How can a small protein grip a helical surface on which greasy side chains lie among arginines and carboxylates? Covering the nonpolar groups is favorable, but stripping water from their charged neighbors has a cost. The target here is a homeodomain-like domain-containing protein from Pseudonocardia, possibly a single domain of it, and the binder is an 88-residue helical minibinder.

Target sequence: MADGDESERVADLARLIARDPESLSDDELVRLISTWGDLRRSAPENLGRAIAVLYRRDRLSWPEIGRRTGVPAMTAHDWARRYLSPGEDEAR

Starting binder: SSDEEIEAALIALILIVAIALQDLRADRGPTEESVRVARRKLRAFRRIYRELKEQSSPENEELVSALEILLNAFERAIRKAKEKAEAQ

Here is the predicted structure of the unmutated complex.
């Protein structure tokens, strides 16, 4: 799918999550849950590249990335791995 | 930065703020310290948001609008957490 579809999905998620779940209709709740689930399954692709850039650019350790971003260090590493060369992955 | 880089940064920030918001909402016993941490995060998020908004093209208008709405929700959640912390 094109990157434009991902942007639309993310914008929709943001608007739904911003609201109090108690204020959402049943249909809105179903959409929130399914959209978040879909994006969570795609989160390594969406966040992994950004995490890899942060790691490379700022020369941060994975624990420091975890502290700054709130993404657990091992998860951040796993998600970023596909965007790092083997040498980059092992250096820190 | 190209339009694709700005779009990717907006998407990444939205997801990071959404995770932070859900974590804050799930905290049943926030403290003065956790509120202070959340406020520091909000300031950082808003700084990045402003830079991305200034560089954004019309193609990214929906992402920018959604991110603003989400940041306002995060700020409201911080106020609720502060009220809970003060009630103790």
């Amino acid at each position: 799918m094109a990157d434009g579809d991902e942007s639309e999905r993310v914008a929709d998620l943001a608007r739904l999550i911003a609201r109090d779940p108690e204020s959402l209709s049943d249909d809105e709740l179903v959409r929130l849950i399914s959209t978040w689930g879909d994006l969570r399954r795609s989160a390594p692709e969406n966040l992994g590249r950004a995490i890899a850039v942060l790691y490379r650019r700022d020369r941060l350790s994975w624990p420091e990335i975890g502290r700054r971003t709130g993404v657990p260090a091992m998860t951040a590493h796993d998600w970023a791995r596909r965007y790092l060369s083997p040498g980059e992955d092992e250096a820190r | 930065s190209s339009d694709e880089e700005i779009e990717a940064a907006l998407i990444a920030l939205i997801l990071i703020v959404a995770i932070a918001l859900q974590d804050l909402r799930a905290d049943r016993g926030p403290t003065e310290e956790s509120v202070r941490v959340a406020r520091r995060k909000l300031r950082a998020f808003r700084r990045i948001y402003r830079e991305l908004k200034e560089q954004s093209s019309p193609e990214n208008e929906e992402l920018v609008s959604a991110l603003e709405i989400l940041l306002n929700a995060f700020e409201r959640a911080i106020r609720k957490a502060k009220e809970k912390a003060e009630a103790q």

All structures and binding changes below are computed predictions, not measurements. Each candidate is made from the running best, initially the starting binder, and compared with it. Residues belong to the binder unless marked as the target's.

Q: The starting binder has no reliably modelled position on the target, so its contacts are unknown. Judge the candidate with E62S, L63F and A73L, all in helix 3: does predicted binding drop?

A: Yes, it drops. This candidate cannot be placed with confidence either, so contacts offer no explanation.

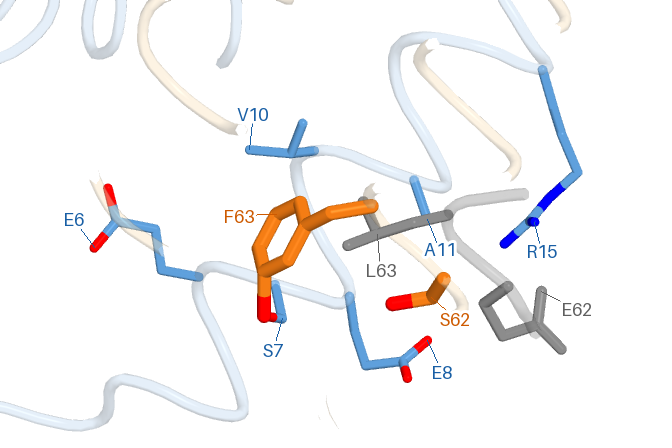
L63F and E62S are shown with old side chains in gray, new ones in orange, and target residues including V10, A11 and R15 in blue. In every panel, a dashed line is a polar contact in that particular model; only those that persist from model to model count as bonds in the text.

Q: Again with no known contacts to go on, does E7N in helix 1, with L63A and I69V in helix 3, improve predicted binding?

A: No, it is a regression. Removing a charge and trimming two nonpolar side chains leaves the placement uncertain and the cause unclear.

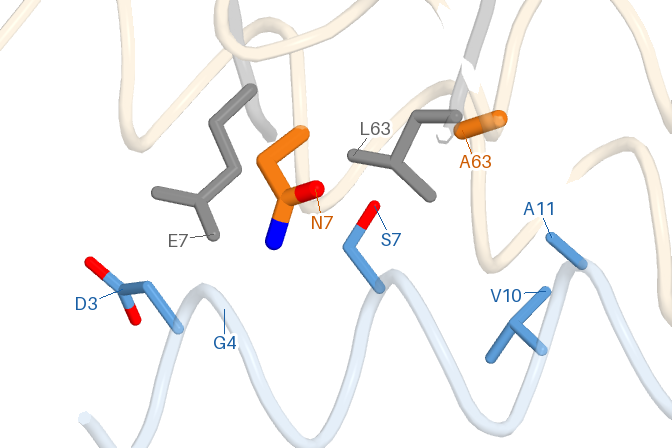
L63A and E7N are shown with target D3, S7, V10 and A11.

Q: What is the expected affinity change for A9L and I19M in helix 1 with S65D in helix 3, three positions whose partners are still unknown?

A: An increase, and the binder now takes a well-defined position. L9 rests against target A50 and M19 against target W36, while D65 only grazes target R15. A larger hydrophobe and a flexible thioether beside an indole ring plausibly anchor helix 1, though no single change can be credited. All three carry forward in the new running best.

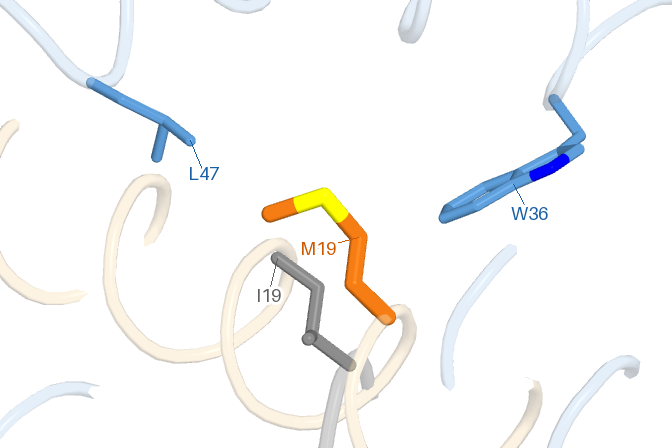
I19M is shown with target W36 and L47.

Q: In helix 1, A8 brushes target R49 and A50, and A12 sits against target L47. Judge A8F with A12L: does predicted binding drop?

A: Yes, it drops, and the binder's placement becomes uncertain again. These alanines may lie too close to the target to accept so much bulk together.

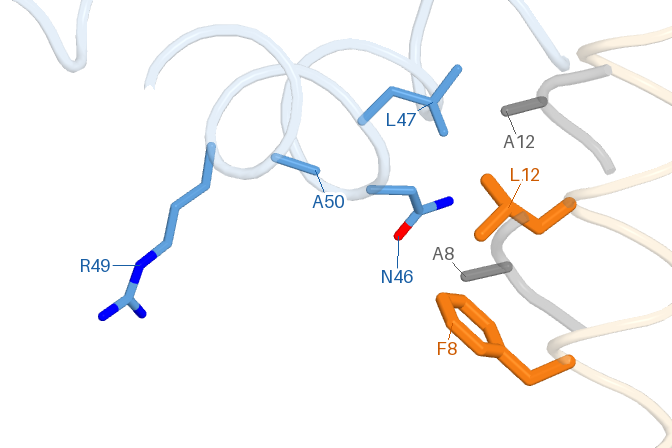
A8F and A12L are shown with target N46, L47, R49 and A50.

Q: L15, in helix 1, contacts target L39, N46 and L47. Does L15M represent an improvement in predicted binding?

A: No, it is neither better nor worse, and L15 stays. Methionine keeps target L39 and L47 and exchanges target N46 for A43. Elsewhere, L21 replaces Q22 against target I17, and E62 loses target A11. A hydrophobe of similar size seems merely to redistribute the packing.

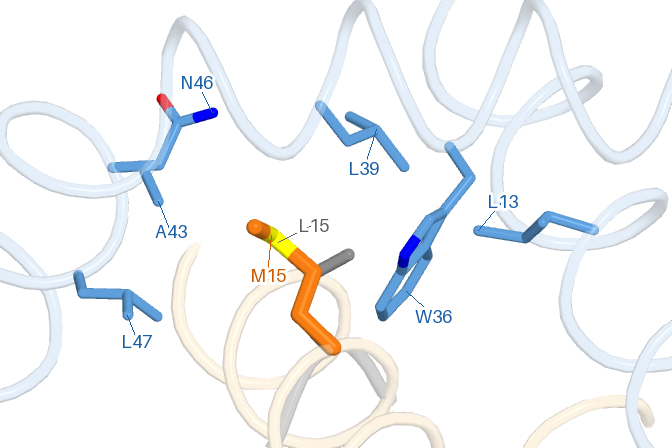
L15M is shown with target L39, A43, N46 and L47.

Q: Q22, further along helix 1, leans on target I17. What is the expected affinity change for Q22L?

A: None to speak of, so Q22 remains. Leucine reaches target I17 and W36, and L21 and L70 also meet that isoleucine, while E62 loses target A11. The contacts do not explain why the extra nonpolar packing earns nothing.

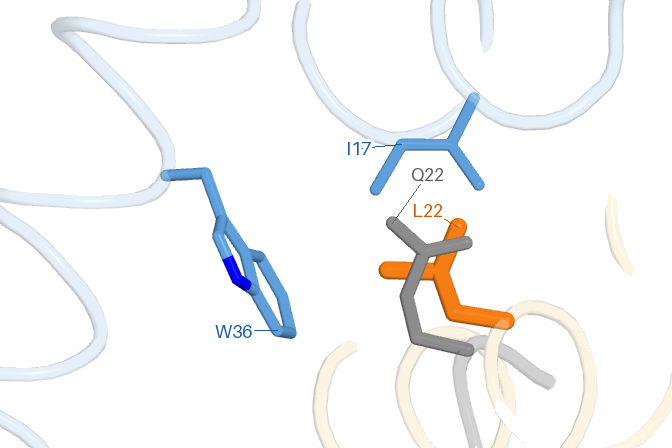
Q22L is shown with target I17 and W36.

Q: A8 lightly touches target R49 and A50, while L15 lies against target L39, N46 and L47. Judge A8I with L15I: does predicted binding drop?

A: No, it climbs. I8 packs against target R49, A50 and V53, and I15 against target N46. L9 gains target L54 and Q55 hydrogen-bonds to target R57, although E62 loses target A11. Isoleucine may fill space that alanine leaves empty, but its effect cannot be separated from the altered branching at position 15. Both changes join the running best.

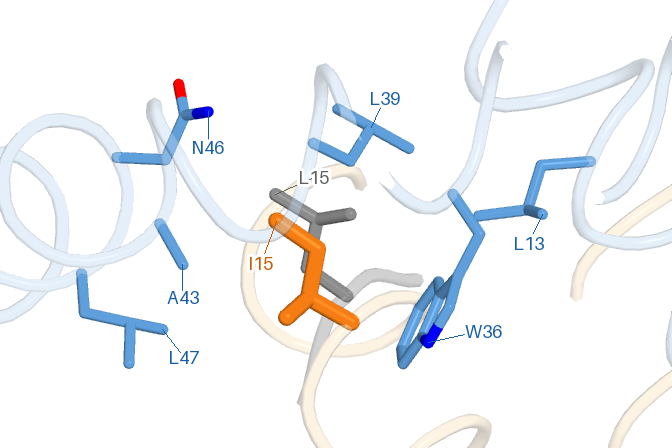
L15I is shown with target L39, A43, N46 and L47.

Q: E62, in helix 3, makes only glancing contact with target A11 and R15. Does E62D improve modelled binding?

A: No, it stays about level, and the change is not kept. D62 forms a salt bridge with target R15, as does K80 with target D20, but E7 loses its hydrogen bond to target S7. These effects may cancel, and ion pairs exposed to water are often worth little.

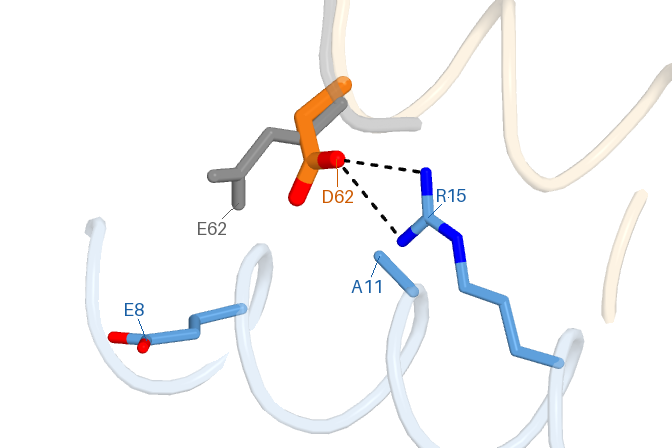
E62D is shown with target E8, A11 and R15.

Q: In helix 1, E5 rests on target V53 and E7 hydrogen-bonds to target S7; in helix 3, L70 covers target A14 and A18. What is the expected affinity change for E5L, E7K and L70F?

A: A large decrease, with no dependable placement left. Reversing the charge at position 7 could disrupt its hydrogen bond, and a rigid ring at 70 could crowd the target helix, but the blame cannot be apportioned.

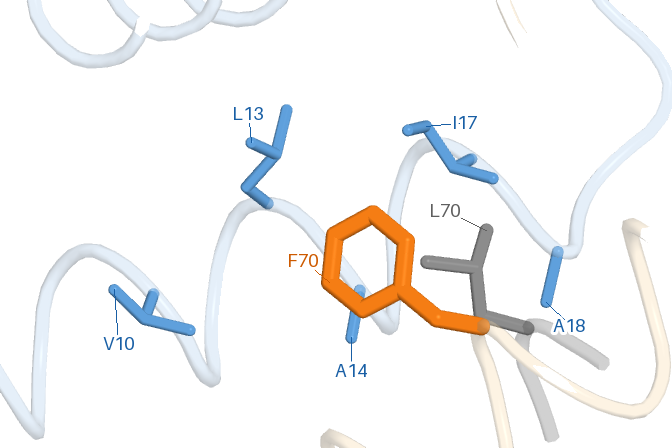
L70F is shown with target A14, I17 and A18.

Q: I48, in helix 2, has no consistent contact with the target. Does I48L represent an improvement in predicted binding?

A: Yes, an improvement, and this becomes the running best. L48 itself only skims target L54, but I11 gains target E6, I16 gains target T69, and A44 gains target R68. Leucine favors helices more than isoleucine does and branches farther from the backbone, so it may act indirectly, letting helices 1 and 2 settle against the target.

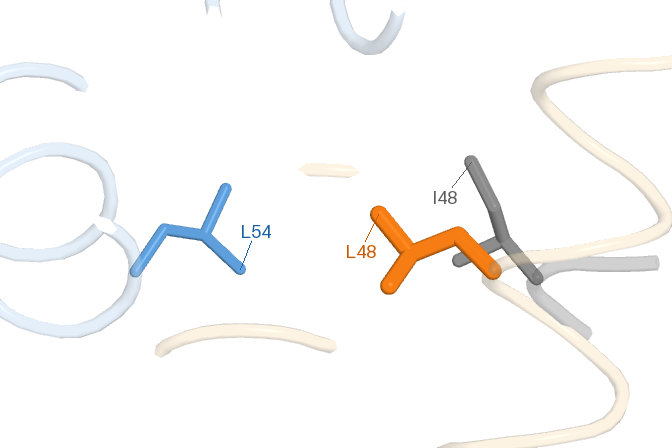
I48L is shown with target L54.

Q: A12 now just brushes target N46, L47 and A50, and L70 lies on target A14 and A18. Judge A12L with L70M: does predicted binding drop?

A: Yes, steeply. L12 presses on target L47, A50 and I51, and M70 on target A14 and I17. L9 shifts from target A50 to R57 and L21 gains target I17, but I11 loses target E6 and I16 loses target L47. Leucine may wedge helix 1 out of position, which would fit the earlier candidate containing A12L, though neither isolates it.

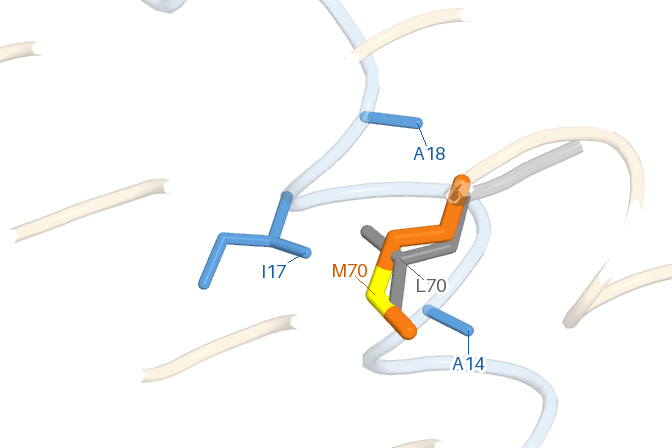
L70M is shown with target A14, I17 and A18.

Q: Along helix 1, E5 contacts target V53, I11 contacts target E6 and V10, and I16 contacts target L47 and T69. What is the expected affinity change for E5F, I11M and I16H?

A: A large decrease, and the complex can no longer be modelled with confidence. Polar histidine is probably a poor partner for target L47, although the other changes could also disturb the fit.

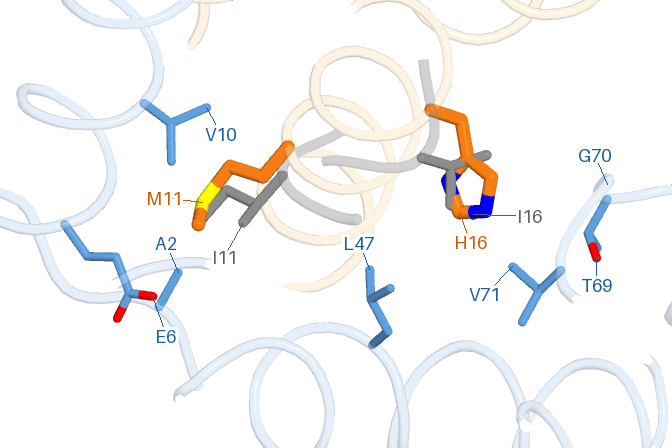
I11M and I16H are shown with target E6, V10, L47 and T69.

Q: In the same helix, I15 and I16 share target L47, I16 also meets target T69, and L21 grazes target I17 and A18. Do I15V, I16V and L21R together improve predicted binding?

A: No, they bring a severe regression. Both valines keep target L47 and V15 adds target W36, but V16 lacks the contact with target T69. R21 packs against target A18 and hydrogen-bonds to the backbone of target I17 and A18, while R25 loses those same bonds and Q22 loses target I17. The new arginine appears to displace an existing one, and the shorter valines may bury less surface.

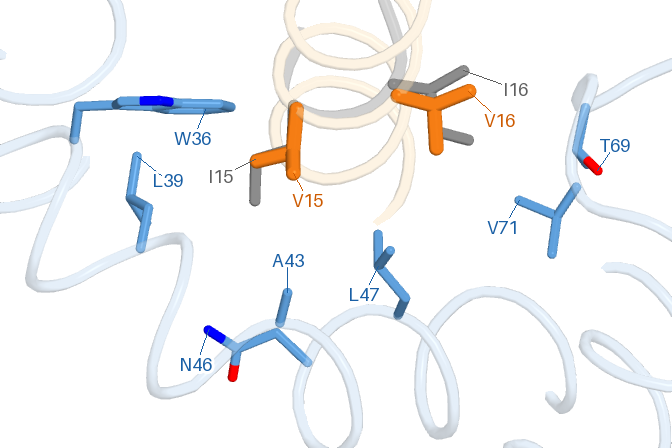
I15V and I16V are shown with target W36, L47 and T69.

Q: E51, in helix 2, sits near the similarly charged target D58, and L70 contacts target A14 and A18. Judge E51K with L70M: does predicted binding drop?

A: Yes, it drops, even though K51 forms a salt bridge with target D58. M70 again trades target A18 for I17, and I11 loses target E6. Both candidates containing L70M fare worse, suggesting that its altered packing outweighs any electrostatic gain, but neither change is tested alone.

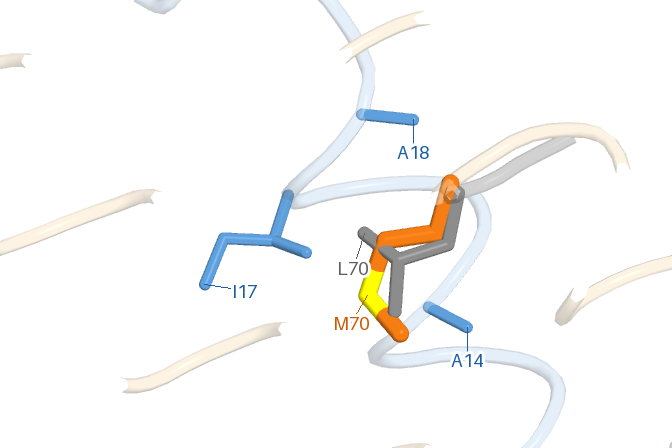
L70M is shown beside target A14, I17 and A18.

Q: L9 spans target A50, V53 and L54; in helix 3, A66 sits against target A11 and R15, and R76 grazes target A18. What is the expected affinity change for L9V, A66E and R76K?

A: A decrease. V9 and E66 keep the same partners, E66 adds a salt bridge to target R15, and K76 brushes target D20. A12, L48 and E62 gain packing, but E7 loses its bond to target S7 and L70 loses target A14. Valine may fill its patch less fully, or glutamate may nudge helix 3 aside.

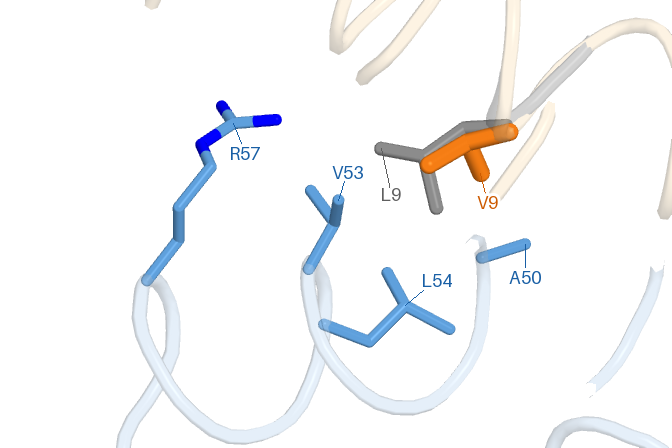
L9V is shown with target A50, V53, L54 and R57.

Q: The binder's A18, in helix 1, nestles against target I17 and W36, while I69, in helix 3, lies along target R15. Does A18S with I69S improve predicted binding?

A: No, it is a regression. S18 retains only target W36, and S69 leaves target R15 for a faint touch on target A18. Despite new packing by I15, L21 and R25, I11 loses target E6, L63 loses target V10, and R25 loses its bond to target A18. Hydroxyl groups probably suit these spots poorly, since even arginine offers a nonpolar stem to pack against.

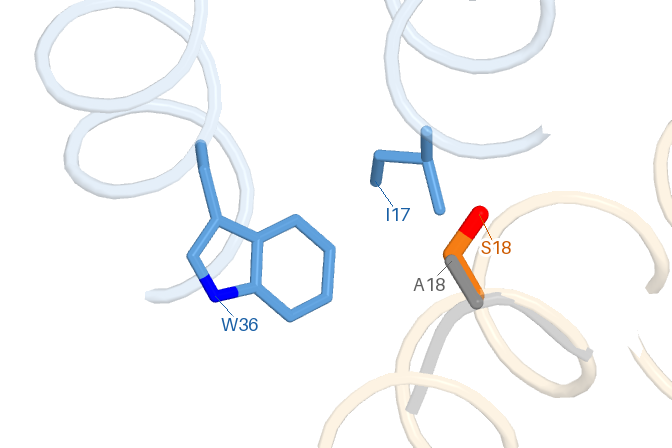
A18S is shown with target I17 and W36.

The best design overall carries A8I, A9L, L15I, I19M, I48L and S65D, and is predicted to bind far better than the start.

Final binder: SSDEEIEILLIALIIIVAMALQDLRADRGPTEESVRVARRKLRAFRRLYRELKEQSSPENEELVDALEILLNAFERAIRKAKEKAEAQ

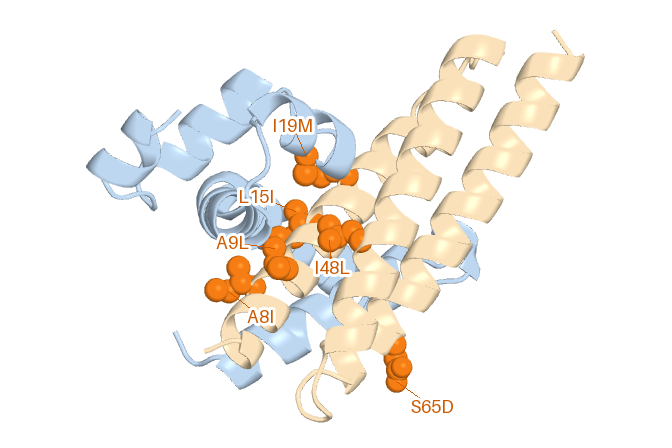
The final complex is shown with the target in pale blue, the binder in pale orange, and side chains that differ from the start as orange spheres.

The predictions favor a long nonpolar face on helix 1: I8 and L9 around target A50, I11 and I14 on target V10, I15 and I16 on target L47, and small A18 with flexible M19 on target W36. Helix 3 supplies a second aliphatic strip, with L63, A66, I69, L70 and A73 along the target helix from S7 to A18. Helix 2 does better with leucine at 48, apparently through indirect effects. Polar side chains complete the interface: E7 and Q55 hydrogen-bond to target S7 and R57, R25 holds the backbone of target I17, A18 and R19, and E62 and K80 pair with target R15 and D20.

The warnings are less certain because they come from combined changes. The predictions favor keeping alanine at 12 and leucine at 70, and avoiding aromatic rings at 5 and 8, polar replacements at 16, 18 and 69, and an arginine at 21 that competes with R25. None of the candidates that introduce a salt-bridging side chain improves predicted binding, so the priority is snug, mostly aliphatic packing that leaves the existing hydrogen bonds in place.